# Recognition of a Rieske domain by a minibinder

The target, a Rieske domain-containing protein: MSTGHRDVVVAGLADLRERERVVVEVDGLELGVYLHAGEVRAWHNVCPHQGGPVCQGKIMPRTIQPLRDDRKSAGPAFHPADRNIVCPWHGFEFDILTGRHPAHSGVGLRPIPVRVEGDEVIVTI

The starting design, a 64-residue minibinder: GRIFQLPEGATEDEAIDKLLELAKKYPFTDPFTVEVPSGDYIYSYALRREGDLNLLETYKMPRQ

This is the structural model for those sequences.
């Protein structure tokens, strides 16, 4: 009998590419599976702040403010490539690829091992 | 990251000045995040260097 980890196909890669993110439940574990910049990530659907369903939140461009030569803000803009997952409860933000809060790297989402084989997206739980 | 706290009431400009000061003083370490308490929230300010540009990022989080 096995008590170890197991691999589960959770999405087709083409479907994930089209939808950007899917939220799935596997054996009571709820997780979000993301594709961004050619990289696949899976995160536990629990915000480290107070347990909110972080993977149900929006994927937003990272807000940046380029500083001018006089060191004053030129106003808000969106980073062309970086994306944050925004928890719907209290608005905590996590980089979609690292799972870390961009300003507090010690605060982050729990990673779930994930890989792609052919058209299958596979998590290990 | 490394955290530097400013007193409650500090402005965004003061946080930027502190971030630039810390980057100059500590050029070979991970960048600092500057925090400013404001009521029930903490505002976090971070700089990221991209090419010749400094990009300010601002985040708000509940204090509790």
């Amino acid at each position: 009998m096995s008590t170890g980890h197991r691999d589960v196909v959770v999405a087709g890669l083409a479907d994930l590419r089209e939808r950007e993110r899917v939220v799935v439940e596997v054996d009571g574990l709820e997780l979000g599976v993301y594709l961004h910049a050619g990289e696949v990530r899976a995160w536990h659907n629990v915000c480290p702040h107070q347990g909110g369903p972080v993977c149900q939140g929006k994927i937003m461009p990272r807000t940046i403010q380029p500083l001018r030569d006089d060191r004053k803000s030129a106003g808000p803009a969106f980073h062309p490539a970086d994306r944050n997952i925004v928890c719907p409860w209290h608005g905590f933000e996590f980089d979609i690829l690292t799972g870390r809060h961009p300003a507090h790297s010690g605060v982050g989402l729990r990673p779930i091992p994930v890989r792609v084989e052919g058209d299958e997206v596979i998590v290990t739980i | 990251g490394r955290i530097f706290q400013l007193p409650e009431g500090a402005t965004e400009d003061e946080a930027i000045d502190k971030l630039l000061e810390l980057a100059k003083k500590y050029p070979f370490t991970d960048p600092f995040t500057v925090e400013v308490p404001s009521g029930d929230y903490i505002y976090s300010y971070a700089l990221r260097r991209e090419g010749d540009l400094n990009l300010l990022e601002t985040y708000k989080m509940p204090r509790q």

The site combined an exposed strand with neighboring loops. The binder's fourth strand paired with the backbone of target Q65 and L67, then ran past target R62 toward F92, H49 and the loop spanning H101 to H104. Target R71 faced the binder's helix, while H79 and D82 faced its third strand. All structures and binding effects described here came from computation, not experiment.

## The paired strand and its surroundings

The first mutant was I3Y/F32L/N54I. Binder I3 had grazed target H104, F32 had made no lasting contact, and N54 had lain against target L67, sharing backbone hydrogen bonds with it. Computed binding went up, and this became the running best. Y3 rested on target H104 and hydrogen-bonded to the S105 backbone, I54 kept the strand pairing, and binder M61 reached target H101. The tyrosine's reach and isoleucine's preference for strands may both have helped.

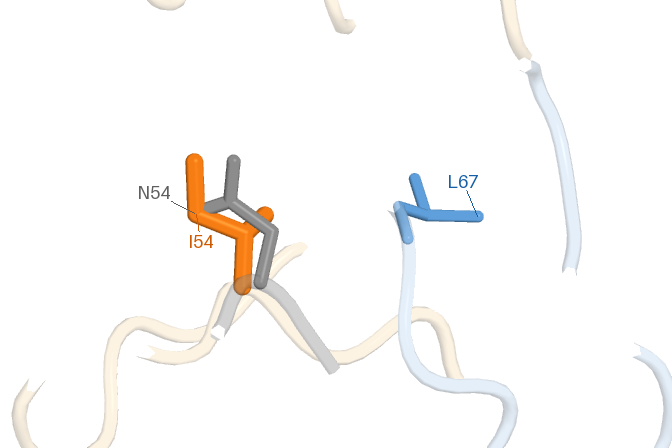
Binder N54I beside target L67, with the old side chain gray, the new one orange and target residues blue. Here and below, any dashes link polar atoms that lie close in one sampled model; the description keeps to bonds found in a majority of the models.

E12S/A46R/E57F replaced a binder glutamate that brushed target Q65, an alanine against target A103, and a glutamate lying along target R62 and I64. Predicted affinity was far lower, and the complex could not be placed reliably. Crowding at position 46 or the loss of an acid beside target R62 could have been responsible.

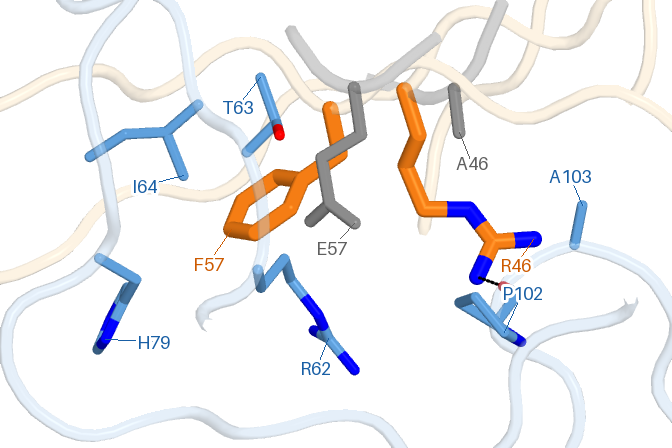
Binder E57F and A46R near target R62, I64, P102 and A103.

In K24R/T58I, binder K24 had lacked a steady partner and T58 had only skimmed target Q65. Predicted affinity was higher, so both mutations joined the running best. Neither new residue added a contact, although binder P31 now met target A103. The contacts offered little explanation, and any benefit may have come through the binder's own fold.

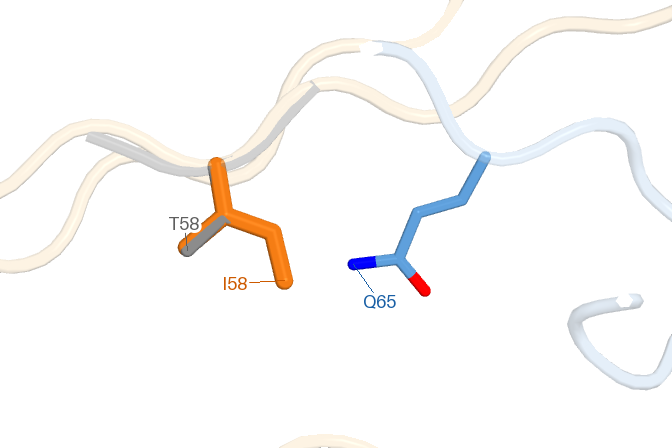
Binder T58I beside target Q65.

L20A/A46R shortened the binder leucine resting on target R71 and enlarged the alanine facing target A103. Computed binding fell steeply, leaving no trustworthy model of the complex. A46R had now appeared in two such mutants, suggesting little room beside target A103, though it was never tried alone.

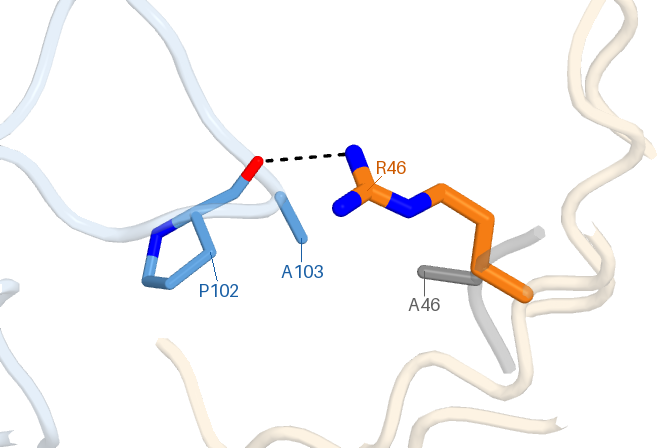
Binder A46R near target P102 and A103.

I54T/E57Q/Q64L altered binder I54, paired with target L67; E57, which in this running best formed a salt bridge with target R62; and Q64, joined to target H49 by a backbone hydrogen bond. Predicted affinity dropped sharply, and the binding mode became uncertain. Plausibly, threonine offered target L67 less hydrophobic surface, or neutral glutamine suited R62 less well than an acid.

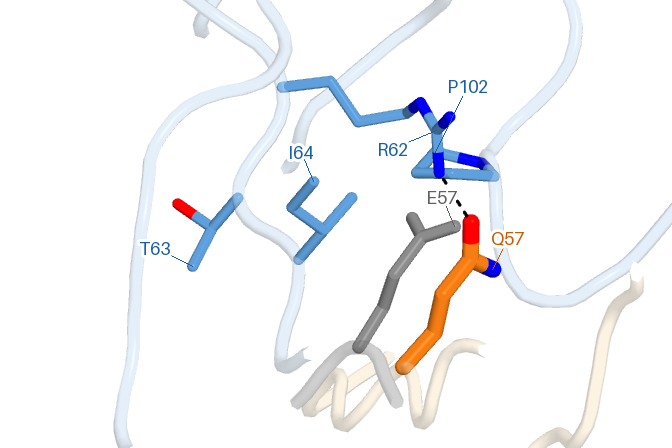
Binder E57Q near target R62, T63, I64 and P102.

E12D/A46E/E57G returned to the binder residues that had grazed target Q65, touched A103 and bridged to R62. Computed binding went far down, with no dependable pose. Glycine removed the acid and tends to weaken strands, while glutamate at 46 probably brought unwelcome bulk and charge to a small nonpolar contact.

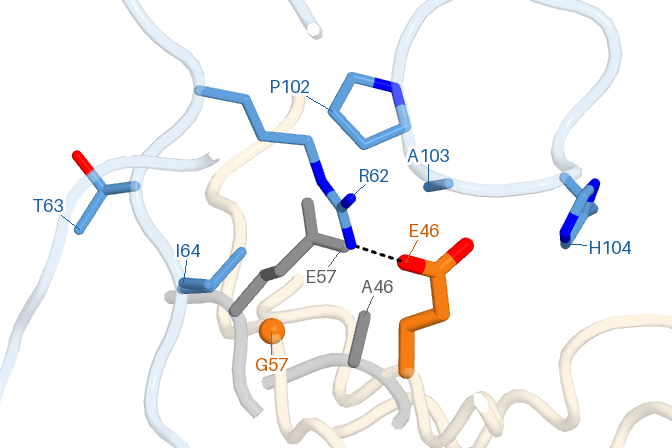
Binder E57G and A46E near target R62, I64, A103 and H104.

## The fourth strand and the histidine loops

Y59T/P62I changed two well-connected binder residues. Y59 had lain against target E93, H101, P102 and A103, and P62 against target H49, H90 and F92. The mutant had much lower predicted affinity and no credible placement. Threonine probably could not span the surface covered by the ring, and isoleucine lacked proline's compact rigidity.

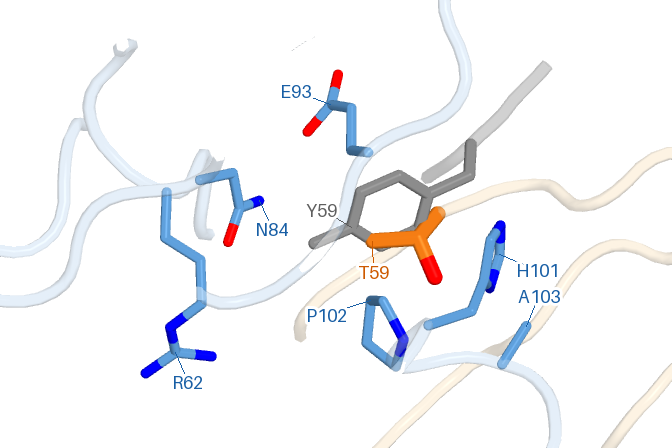
Binder Y59T amid target E93, H101, P102 and A103.

With I54M/L55V, the mutations fell on the binder isoleucine beside target L67 and the leucine covering target I64 and P66. Computed binding went down heavily, and the pose was left unresolved. Both replacements were hydrophobic, so shape seemed to matter: valine is shorter than leucine, and methionine more flexible than isoleucine.

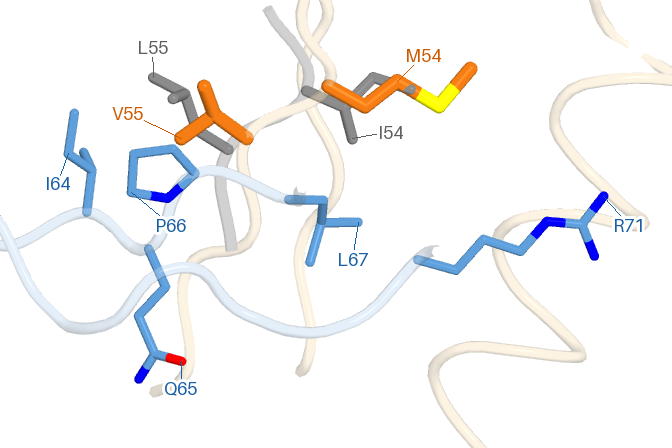
Binder I54M and L55V along target I64, Q65, P66 and L67.

E50S/Y59I/Q64Y involved binder E50, hydrogen-bonded to target H79 and near the like-charged D82, along with Y59 on the target's H101 loop and Q64 at target H49. Predicted affinity was again far lower, and no reliable complex emerged. Isoleucine may have been a poor substitute for a flat ring, but the other mutations could also have contributed.

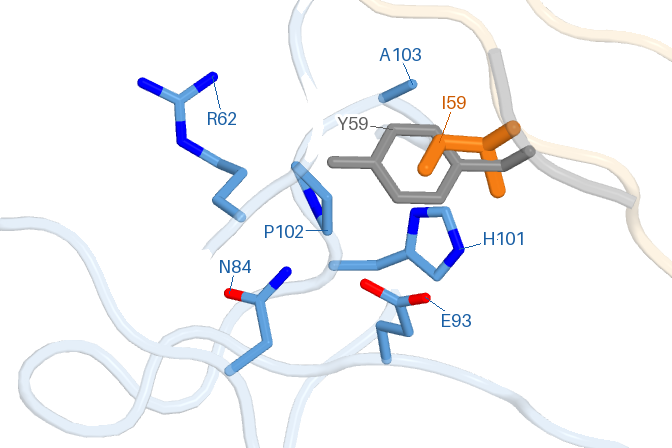
Binder Y59I amid target E93, H101, P102 and A103.

## The polar flank and the binder's tail

Before E12Y/L20V/E50D, the three binder residues had respectively brushed target Q65, leaned on R71 and hydrogen-bonded to H79. Computed binding declined sharply. Y12 only grazed target Q65 and S73, while V20 and D50 kept their partners. Binder L47 gained contact with target L67, and P31 left target A103. These modest shifts did not explain so large a loss.

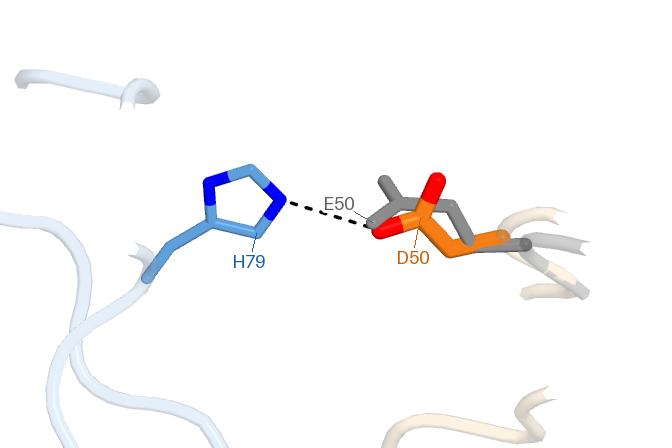
Binder E50D beside target H79.

E50Q/Q64N neutralized the binder acid at target H79 and shortened the terminal residue at target H49. Predicted affinity was lower. Both hydrogen bonds survived, and binder D17 and L56 picked up target R71 and L67, but binder E57 lost its salt bridge and P31 its contact. Removing the like charge near target D82 apparently brought no net benefit in this combination.

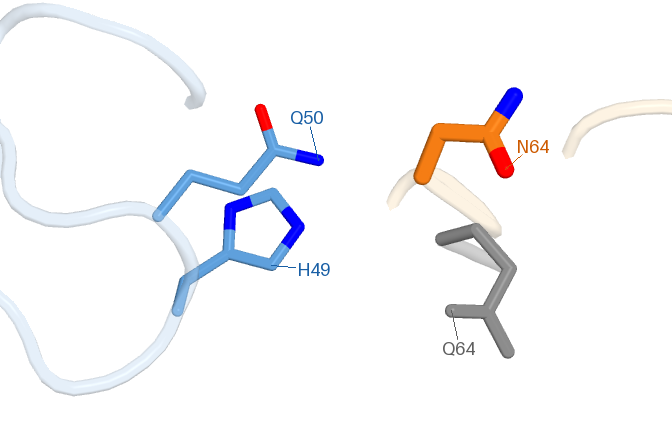
Binder Q64N beside target H49 and Q50.

D40N/Y59F removed the charge from a binder loop residue with no steady partner, and the hydroxyl from the ring against target E93 and H101 to A103. Computed binding went down by a large margin. F59 nevertheless kept the same neighbors, and binder L56 gained target L67. The hydroxyl may have suited these polar surroundings, but the contacts did not show it, and D40N could not be excluded.

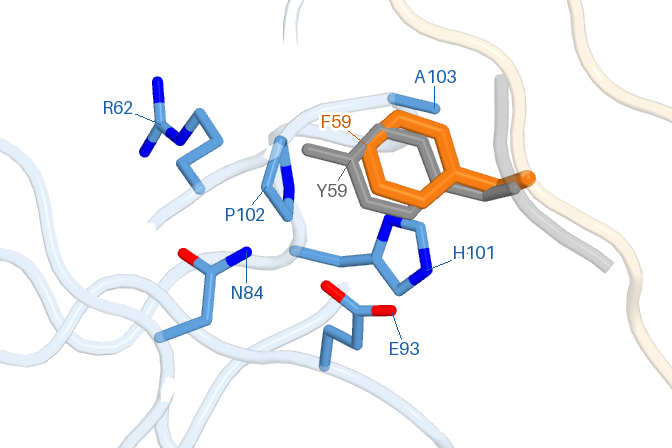
Binder Y59F amid target N84, E93, H101, P102 and A103.

E35G/Q64L deleted a binder side chain that had touched and hydrogen-bonded to target H104, and replaced the glutamine at target H49. Predicted affinity was far higher, making this the running best. L64 settled against target H49 and F92, while binder R63 took over the backbone hydrogen bond to H49. G35 had no lasting contact, binder S44 now lay against target H104, and P31 left target A103.

Leucine likely suited the aromatic patch, and glycine may have eased crowding around target H104. Q64L had also been part of I54T/E57Q/Q64L, so it did not guarantee a gain.

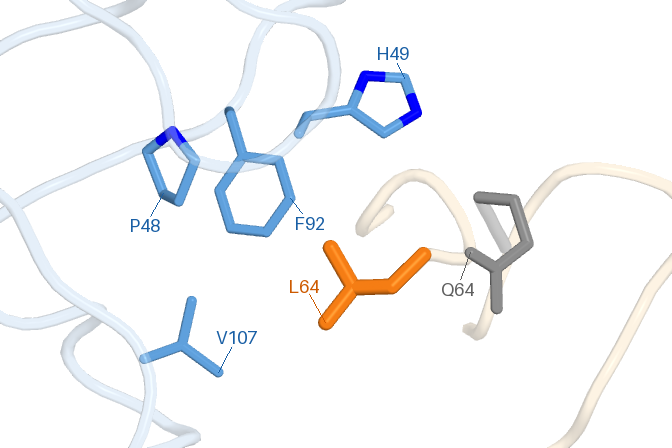
Binder Q64L near target P48, H49, F92 and V107, with the earlier binder overlaid on the new pose.

Y3V/L53E/I54N changed the binder tyrosine on target H104, a leucine without a steady partner, and the isoleucine at target L67. Computed binding went down. V3 still touched target H104, E53 grazed P66, and N54 kept its backbone pairing but no longer rested against L67. New contacts from binder L56 to target L67 and Y59 to target N84 did not compensate. The result fitted the first mutant's suggestion that Y3, I54 or both were useful.

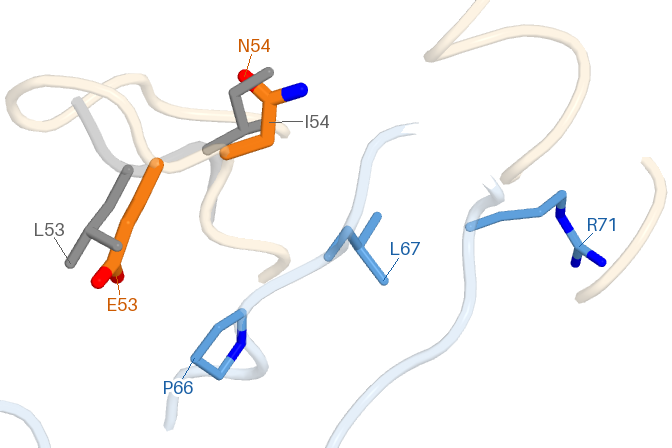
Binder I54N and L53E near target P66, L67 and R71.

E50Q/R63Y replaced the binder residues hydrogen-bonded to target H79 and H49. The outcome was a lower predicted affinity. Q50 kept its bond and also lay against target H79, whereas Y63 made only glancing contact with H49. Losing the tail's backbone hydrogen bond was a plausible cause, though E50Q had also accompanied an earlier decline.

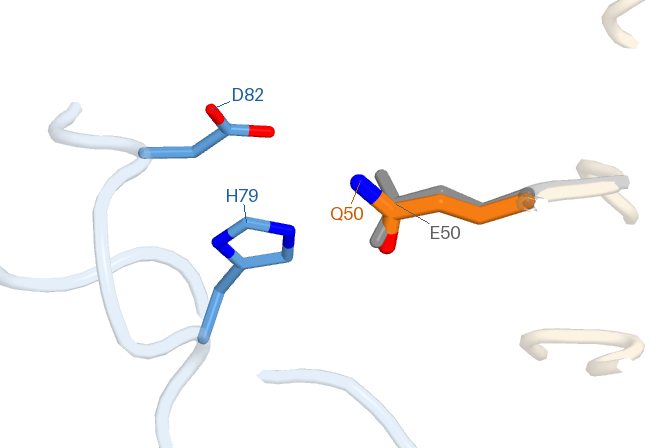
Binder E50Q near target H79 and D82.

## The third strand and the H101 loop

In L20D/A46V/M61F, binder L20 had touched target R71, A46 had touched A103, and M61 had nestled among F92, H101 and H104. Computed binding fell a long way, despite new salt bridges from binder D20 to target R71 and E50 to target R62. V46 stayed on target A103, but F61 traded F92 for V107. Binder T33 lost its hydrogen bond to target A103, and binder S44 and E57 lost contact with target H104 and R62. The bulkier residues probably displaced their neighbors.

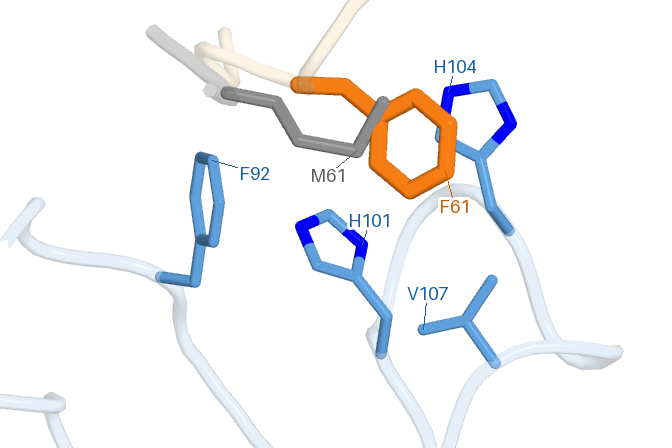
Binder M61F among target F92, H101, H104 and V107.

L47F/R48G altered a binder leucine that skimmed target L67 and an arginine that hydrogen-bonded to the target P102 backbone while sitting near the like-charged R62. Predicted affinity was much lower, and the binder's position became doubtful. The arginine's hydrogen bond may have outweighed the repulsion, or the mutations may have disturbed the strand.

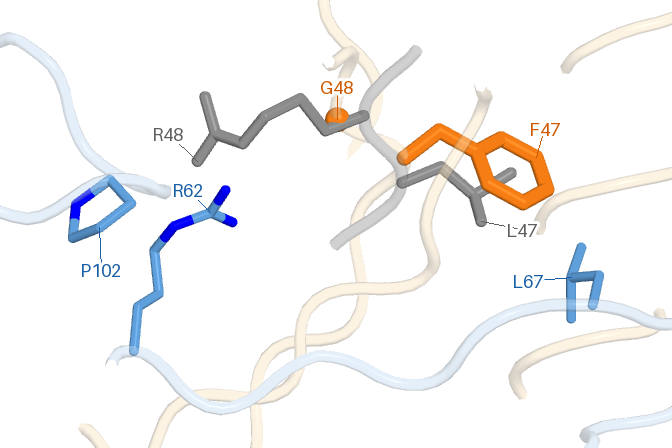
Binder R48G and L47F near target R62, L67 and P102.

P31G/R48Y/E50Q changed a binder proline grazing target P102, the arginine bonded to that residue's backbone, and the glutamate at target H79. Computed binding dropped steeply, without a convincing pose. Like glycine, tyrosine could not reproduce the arginine's long, charged hydrogen-bond donor, although the accompanying mutations obscured its share of the loss.

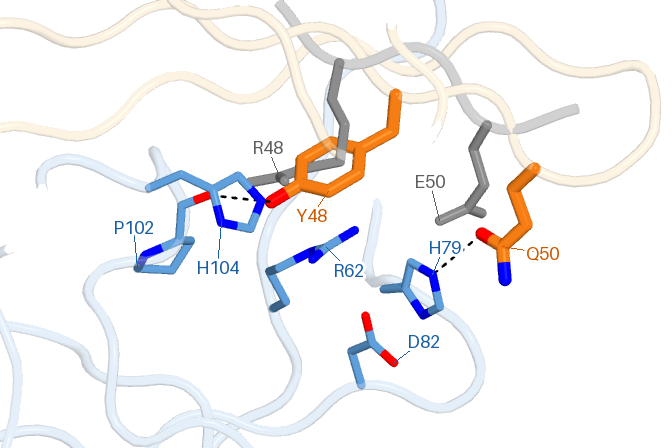
Binder R48Y and E50Q near target R62, H79, D82 and P102.

## What the site asks of a binder

The best design overall carried I3Y/K24R/F32L/E35G/N54I/T58I/Q64L, with a confidently modelled interface and far higher predicted affinity than the start.

Its sequence: GRYFQLPEGATEDEAIDKLLELARKYPFTDPLTVGVPSGDYIYSYALRREGDLILLEIYKMPRL

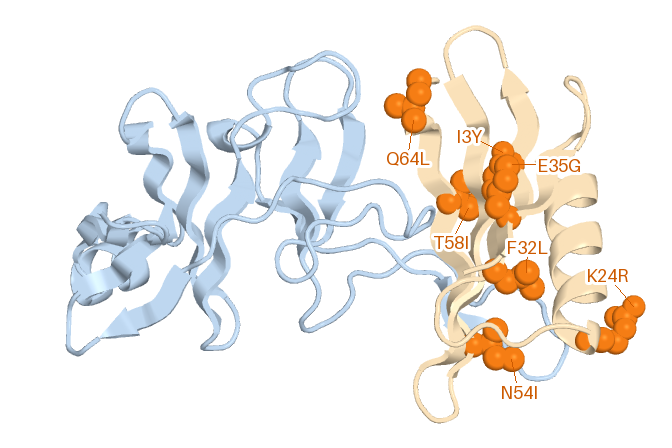
The whole final complex, with the target pale blue, the binder pale orange and side chains that differ from the start as orange spheres.

The predictions favor a binder strand paired with target Q65 and L67, carrying isoleucine at 54, leucines at 55 and 56, and glutamate at 57 beside target R62. Farther along, they favor binder tyrosine 59 against the target's H101 loop, then flexible methionine 61, compact proline 62 and hydrophobic leucine 64 around target F92, with arginine 63 supplying a backbone hydrogen bond to target H49.

Around target A103 and H104, the preferred binder has small residues at 35, 44 and 46 and a tyrosine at 3. It keeps threonine 33, arginine 48 and glutamate 50 for hydrogen bonds to target A103, P102 and H79, and leucine 20 against target R71.

The predictions discourage added bulk at binder positions 46 and 61, replacement of Y59 or E57, and giving up hydrogen-bonding side chains merely to separate like charges. Because every mutant combined mutations, these preferences remain inferences about individual positions.